# Designing a minibinder for a bacterial RNA pyrophosphohydrolase

The target is a bacterial RNA pyrophosphohydrolase, an enzyme that removes phosphates from the 5′ end of RNA.

Target sequence: MSDPLYRSGIGLMIRNRDNRIFMGERLDNPGHFQMPQGGIDEGEEPEATVFRELYEETGIRNAGIVAQMNEWLYYDFPEDWRKRLFNGRYKGQRQKWFLLDFTGEDGEIDLQAHEEQEFSSYQWILAETVPALAIDFKKDTYERVLADFLRHF

Its site includes a cluster of aromatic and aliphatic residues (Phe77, Trp81, Leu85, Phe86 and Tyr90), bordered by Arg7, Arg84 and Arg89. Another part comprises Ile135, Phe137 and the polar stretch around Arg26, Asp28 and Asn29. The binder has 64 residues in three helices.

Starting binder sequence: RRRIELFERARKLVKKYGPDDKEEVSALALEFIEEVASEDPEITDDDKFDLKEIFLDAYASEKQ

All structures here are modeled, and every verdict on binding is a prediction from a computed interface score, not a measurement.

## Round 1: L56D

Binder Leu56, in helix 3, rests against the target's Phe137. Replacing it with aspartate is predicted to be neutral, and the starting design stays. Asp56 still touches that ring, while hydrogen bonds elsewhere are both gained and lost. The contact apparently does not require a hydrophobic side chain.

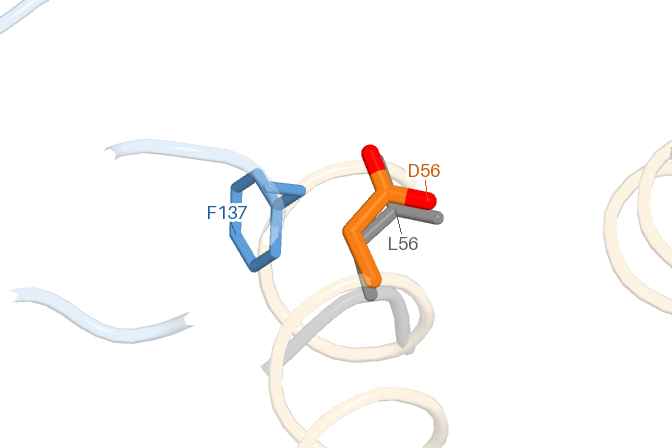
L56D beside target Phe137, with the old side chain gray, the new one orange and target residues blue. In every panel, a dashed line is a polar contact in that particular model; a bond that most other predictions lack is treated as absent in the text.

## Round 2: R1F, R3W and D45Q

Three charged binder residues are replaced. Arg1 and Arg3 form salt bridges with the target's Glu116 and Asp28, respectively, and Asp45 pairs with its Arg89 while touching Phe86 and Tyr90. The variant is a poorer predicted binder and is dropped. It has no reliably modeled placement. Losing three ion pairs is a plausible cause, but the changes cannot be judged separately.

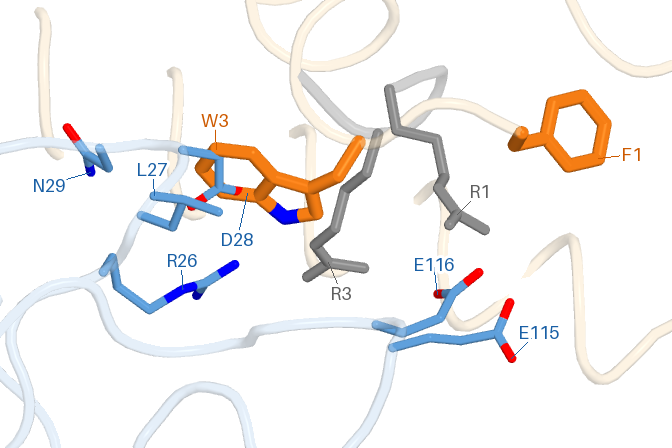
R3W and R1F near target Arg26, Asp28 and Glu116, with the variant laid onto the earlier design's pose.

## Round 3: S26L, L30I and F49L

In helix 2, Ser26 hydrogen-bonds to the target's Trp81, and Leu30 lies against its Trp81, Arg84 and Leu85. In helix 3, Phe49 meets target Arg7, Phe77, Phe86, Tyr90 and Gln93. The score is essentially unchanged, so the changes are not kept. Leu26 and Ile30 add contacts with target Pro78 and Asp80, respectively, while Leu49 no longer reaches Phe86 or Tyr90. Gains and losses may cancel.

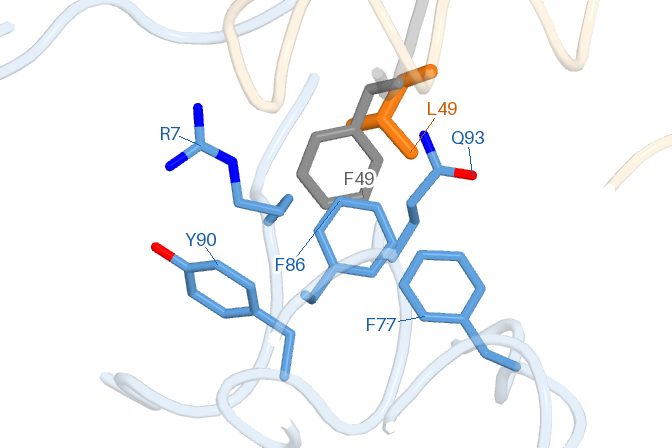
F49L among target Arg7, Phe77, Phe86, Tyr90 and Gln93.

## Round 4: D57Q

Asp57, in helix 3, has a salt bridge with the target's Arg26 and a backbone hydrogen bond to its Asn29. With glutamine here, the design is far superior by the score and becomes the best design so far.

Gln57 lies against target Arg26 and Phe137 and hydrogen-bonds to Asn29. Binder Arg3 also gains a salt bridge with target Glu118. The longer, uncharged side chain probably suits a spot that is partly polar and partly aromatic, since an amide is less costly to bury than a carboxylate.

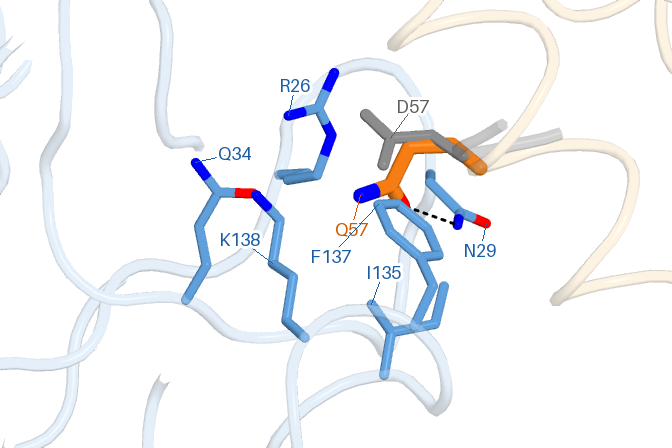
D57Q near target Arg26, Asn29, Ile135 and Phe137.

## Round 5: L56V

Leu56, still against the target's Phe137, now becomes valine. The change is predicted to be strongly deleterious and is discarded. The model cannot place this variant with confidence. Because aspartate was tolerated in the starting design, reduced hydrophobicity is an unlikely explanation. Valine branches at its β-carbon, which may fit poorly at this point in the helix.

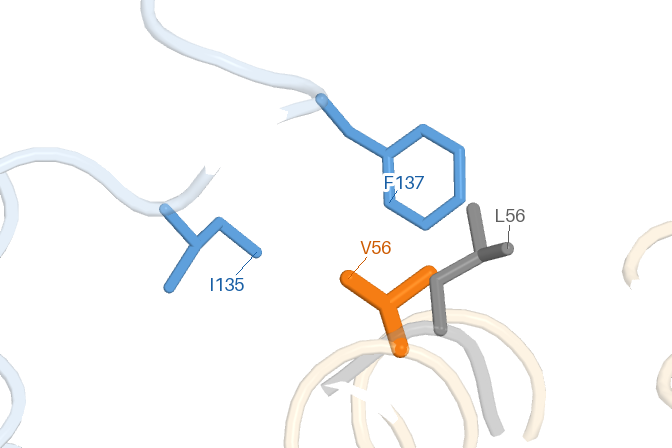
L56V beside target Ile135 and Phe137.

## Round 6: R3Y

Arg3, in helix 1, bridges to the target's Asp28 and Glu118, although it also sits near the like charge of target Arg26. Tyrosine is computed to be highly unfavorable, so arginine stays. No dependable complex emerges. The two salt bridges, which tyrosine cannot form, probably outweigh any repulsion.

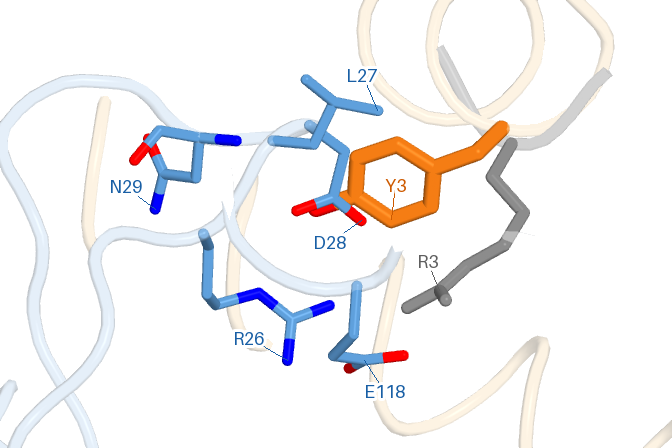
R3Y near target Arg26, Asp28 and Glu118, with the variant superposed on the earlier design's pose.

## Round 7: F49Q

This change puts an amide in place of the binder ring that contacts the target's Arg7, Phe77, Phe86, Tyr90 and Gln93. The result is a much poorer predicted binder and is set aside. Its position on the target is uncertain. Leucine was accepted here alongside other changes, suggesting that this aromatic pocket needs nonpolar bulk more than a ring as such.

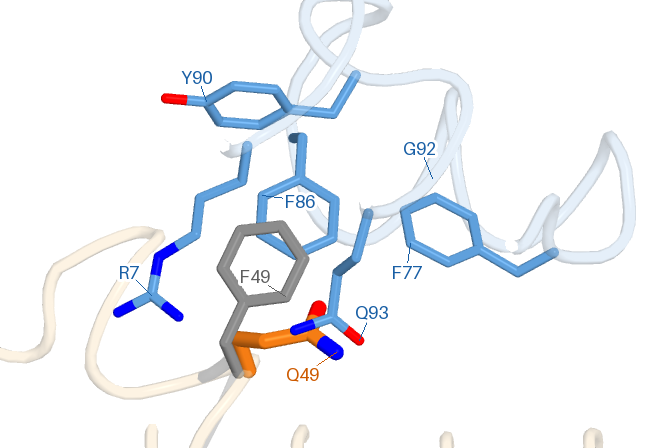
F49Q among target Arg7, Phe77, Phe86 and Tyr90, with the variant laid onto the earlier design's pose.

## Round 8: I33V

Ile33, in helix 2, touches the target's Trp81 and Leu85. Valine is one methyl group smaller. By the score the variant is far inferior, and Ile33 is retained. The model finds no convincing binding arrangement. The extra carbon may help fill the interface or support the binder's helices, though the contacts do not explain so large an effect.

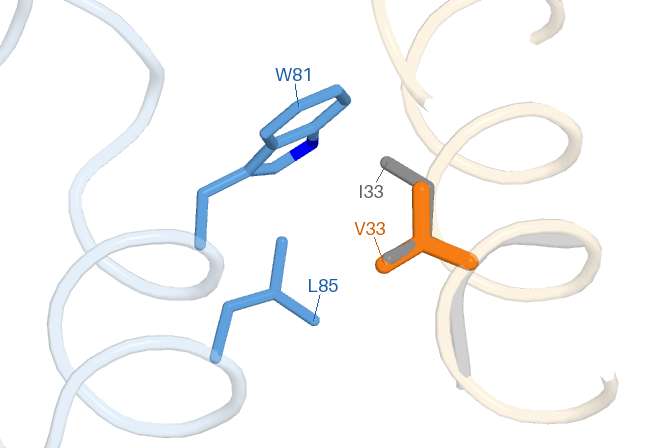
I33V beside target Trp81 and Leu85, with the variant superposed on the earlier design's pose.

## Round 9: K52I

Lys52, in helix 3, lies along the target's Trp81 and hydrogen-bonds to its Gln93. Isoleucine is predicted to be beneficial and joins Gln57 in the best design so far.

Ile52 contacts target Phe77, Trp81 and Phe86, while binder Ile33 loses touch with Trp81. Taking a charge out of this aromatic cluster and supplying a compact nonpolar surface probably more than repays the lost hydrogen bond.

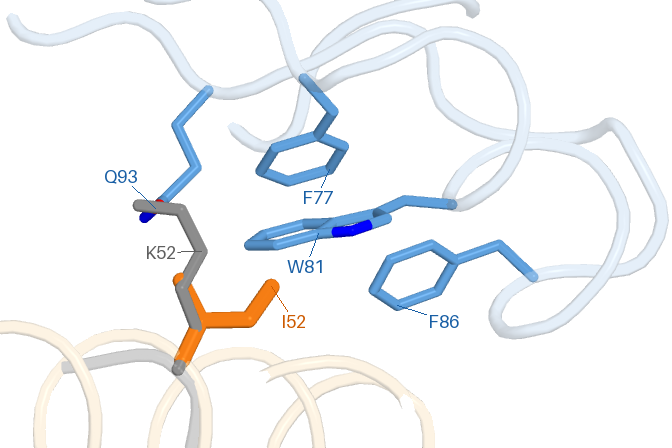
K52I among target Phe77, Trp81, Phe86 and Gln93.

## Round 10: D46E, F49H and I52L

All three changes fall in helix 3. Asp46 pairs with the target's Arg7, Phe49 occupies the pocket beside it, and Ile52 meets target Phe77, Trp81 and Phe86. The combination is computed to be unfavorable and is not adopted.

Glu46 preserves the salt bridge. His49 hydrogen-bonds to target Gln93 but loses Tyr90, and Leu52 loses Phe86. Thinner nonpolar contact is a likely cause, though no single change can be blamed.

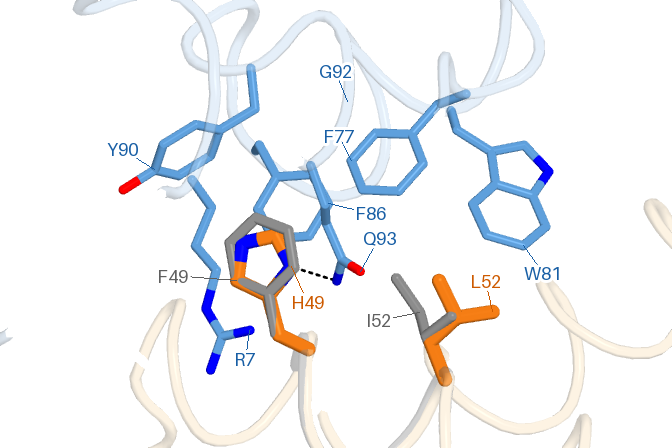
F49H and I52L near target Phe77, Trp81, Phe86, Tyr90 and Gln93.

## Round 11: A29K, D45G and D46Y

Binder Ala29 sits against the target's Trp81, Asp45 against its Phe86 and Tyr90, and Asp46 pairs with its Arg7. Predicted binding is far poorer with these changes, and none is kept. The modeled placement is unreliable. Lysine could crowd the tryptophan, glycine could loosen helix 3, and tyrosine cannot make the salt bridge; any of these may contribute.

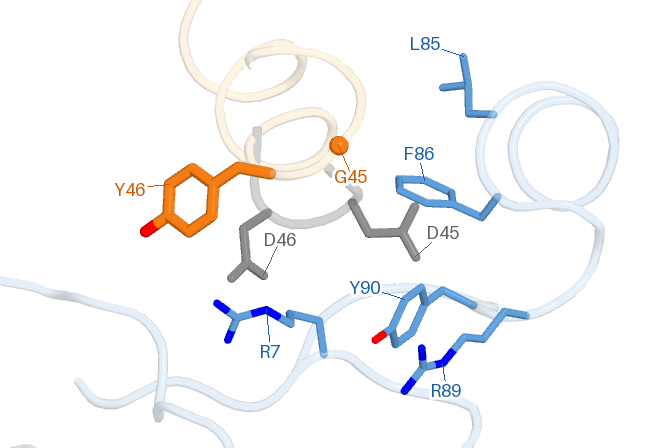
D45G and D46Y near target Arg7, Phe86, Arg89 and Tyr90, with the variant laid onto the earlier design's pose.

## Round 12: I52T

Ile52, in contact with the target's Phe77, Trp81 and Phe86, becomes the smaller, more polar threonine. The predicted effect is neutral, so isoleucine stays. Thr52 reaches only Trp81, but binder Ile33 regains that ring and binder Lys48 settles against target Leu85. Neighbors may be compensating, and the gain in round 9 may owe more to removing lysine than to touching all three rings.

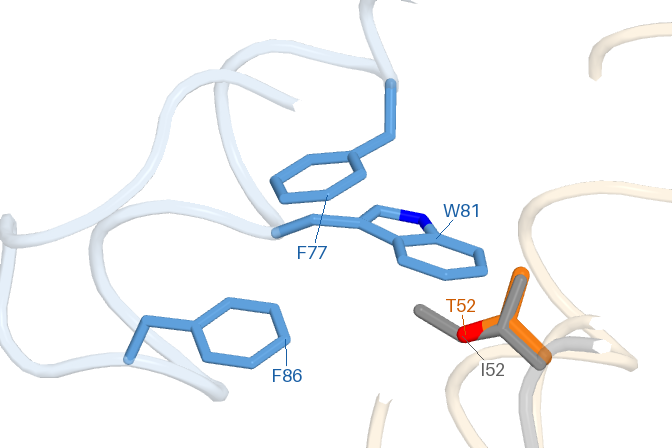
I52T beside target Phe77, Trp81 and Phe86.

## Round 13: F7M, S26E and Q57H

Binder Phe7 covers the target's Asp28 and Asn29, Ser26 meets its Pro78 and Trp81, and Gln57 contacts its Arg26, Asn29 and Phe137. The variant scores about level with the best design so far, which stands.

Met7 keeps the same partners, as does Glu26, minus one hydrogen bond. His57 hydrogen-bonds to target Arg26 and Gln34 and touches Ile135 and Phe137. This fits the idea that position 57 suits a largely uncharged polar group, though the changes could mask one another.

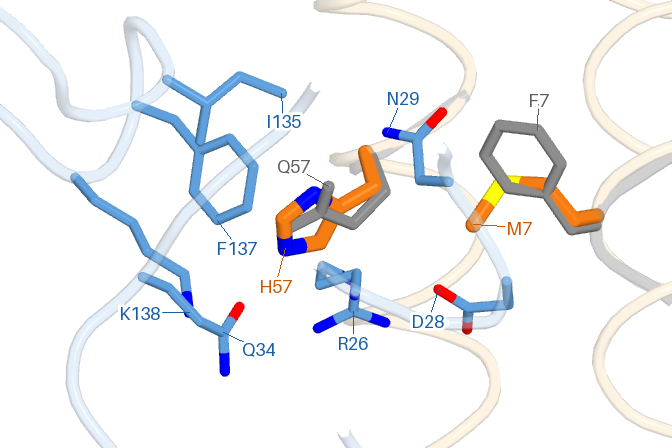
Q57H and F7M near target Arg26, Asp28, Asn29, Gln34 and Phe137.

## Round 14: L56M

Methionine replaces Leu56 against the target's Phe137. The score hardly moves, and leucine remains. Met56 makes the same contact. Leucine, aspartate and methionine all lack a β-branch, which is consistent with shape near the backbone mattering more here than polarity.

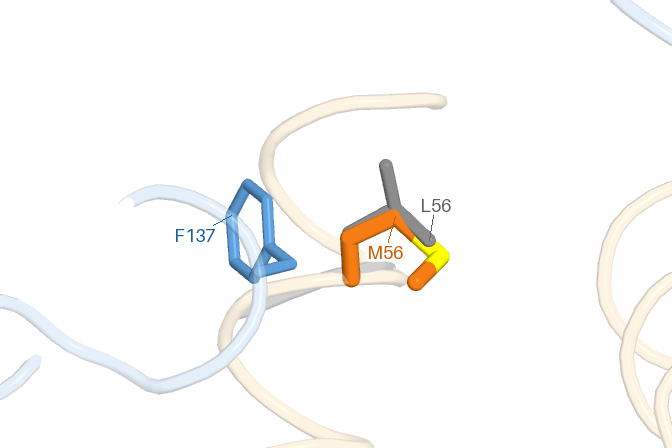
L56M beside target Phe137.

## Round 15: I4M, E34D and D46N

Binder Ile4 touches the target's Leu27 and Asp28, while Glu34 and Asp46 form salt bridges with its Arg84 and Arg7, respectively. This variant is inferior by the score and is dropped.

Met4 keeps both contacts. The shorter Asp34 only grazes target Arg84, and Asn46 holds Arg7 through a hydrogen bond alone. The loss of two salt bridges is the likeliest explanation, although neither is tested separately.

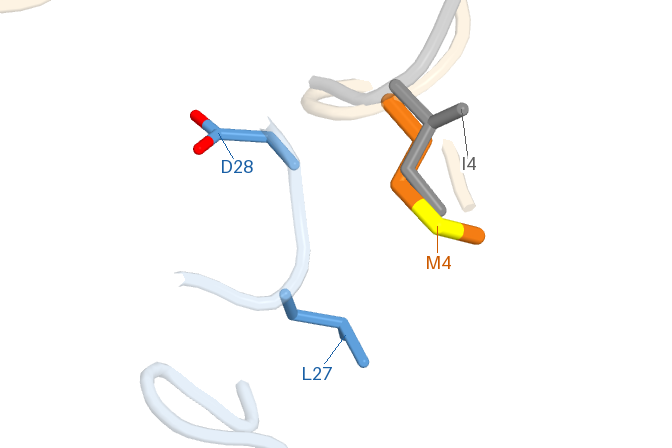
I4M beside target Leu27 and Asp28.

## Round 16: L30G

Glycine removes the side chain of Leu30, which lies against the target's Trp81, Arg84 and Leu85. The change is predicted to make little difference and is not carried forward. Gly30 makes only faint contact, but binder Ile33 now reaches Trp81 and binder Glu34 reaches Leu85. These neighbors may make up for the missing leucine.

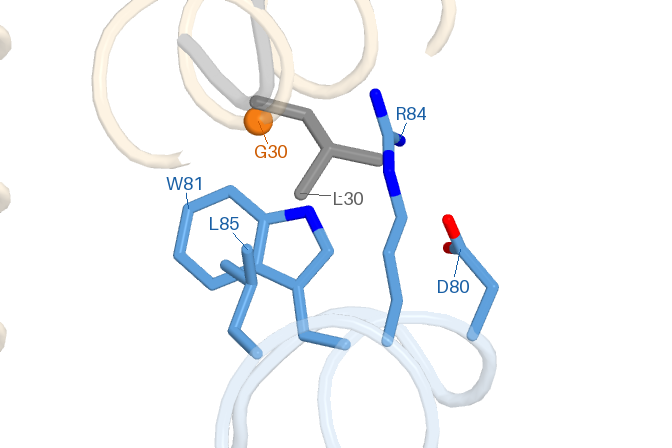
L30G near target Asp80, Trp81, Arg84 and Leu85.

## Round 17: E5A, S26E and Q64E

Binder Glu5 has no lasting contact with the target. Ser26 touches target Pro78 and hydrogen-bonds to Trp81, and the terminal Gln64 only brushes target His32. Together the changes yield a better predicted binder, and all three are kept.

Ala5 stays out of contact, and Glu26 lies against target Pro78 and Trp81, retaining the backbone hydrogen bond. Glu64 now rests on target His32 and hydrogen-bonds to it, while binder Ser61 gains a hydrogen bond to target Asn29. Firmer anchoring of the C-terminus may help, as may alanine's preference for helices, but the contributions cannot be separated.

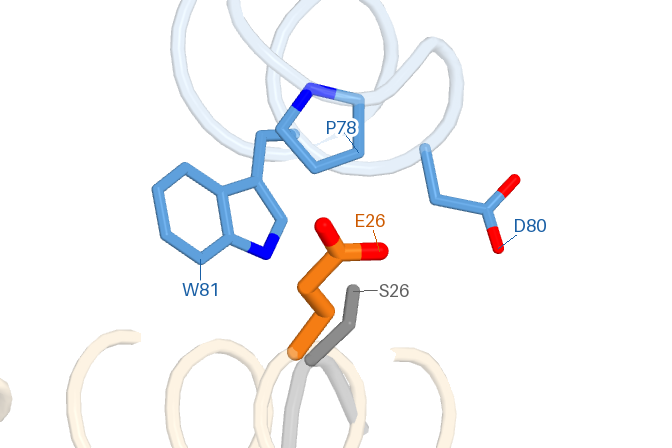
S26E beside target Pro78, Asp80 and Trp81.

## The final design

The best design overall carries E5A, S26E, K52I, D57Q and Q64E. It is a far better predicted binder than the starting design, and its interface is modeled with confidence.

Final binder sequence: RRRIALFERARKLVKKYGPDDKEEVEALALEFIEEVASEDPEITDDDKFDLIEIFLQAYASEKE

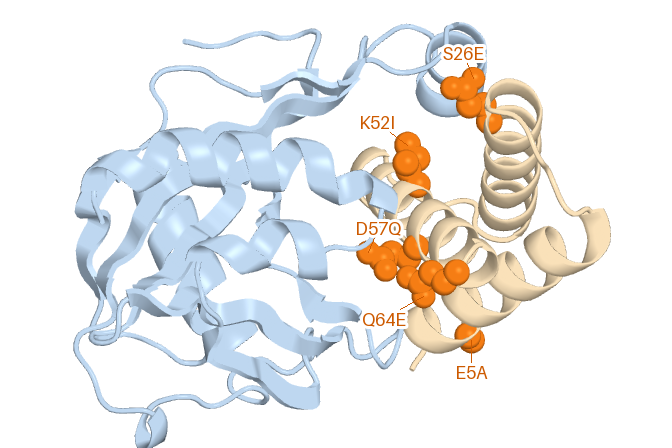
The final complex, with the target pale blue, the binder pale orange and side chains that differ from the start as orange spheres.

## What the target wants from a binder

The predictions favor an interface carried mainly by helix 3. Binder position 49 needs a bulky nonpolar side chain among the target's Phe77, Phe86 and Tyr90. Position 52 does best with a compact, uncharged one against target Trp81, supported by isoleucine at binder position 33. At position 57, uncharged glutamine is much preferred to aspartate between the target's Arg26, Asn29 and Phe137.

Around these contacts, the predictions favor complementary charge. Binder Arg3 pairs with target Asp28 and Glu118. On evidence from combined changes only, acidic residues are also worth keeping at binder positions 34, 45 and 46, opposite target Arg84, Arg89 and Arg7, and glutamate may help at 64, beside His32.

Binder position 30 appears permissive, and position 56 accepts leucine, methionine or aspartate. The changes to avoid, by these predictions, are valine at 33 or 56, glutamine at 49, tyrosine at 3 and the removal of several salt bridges at once.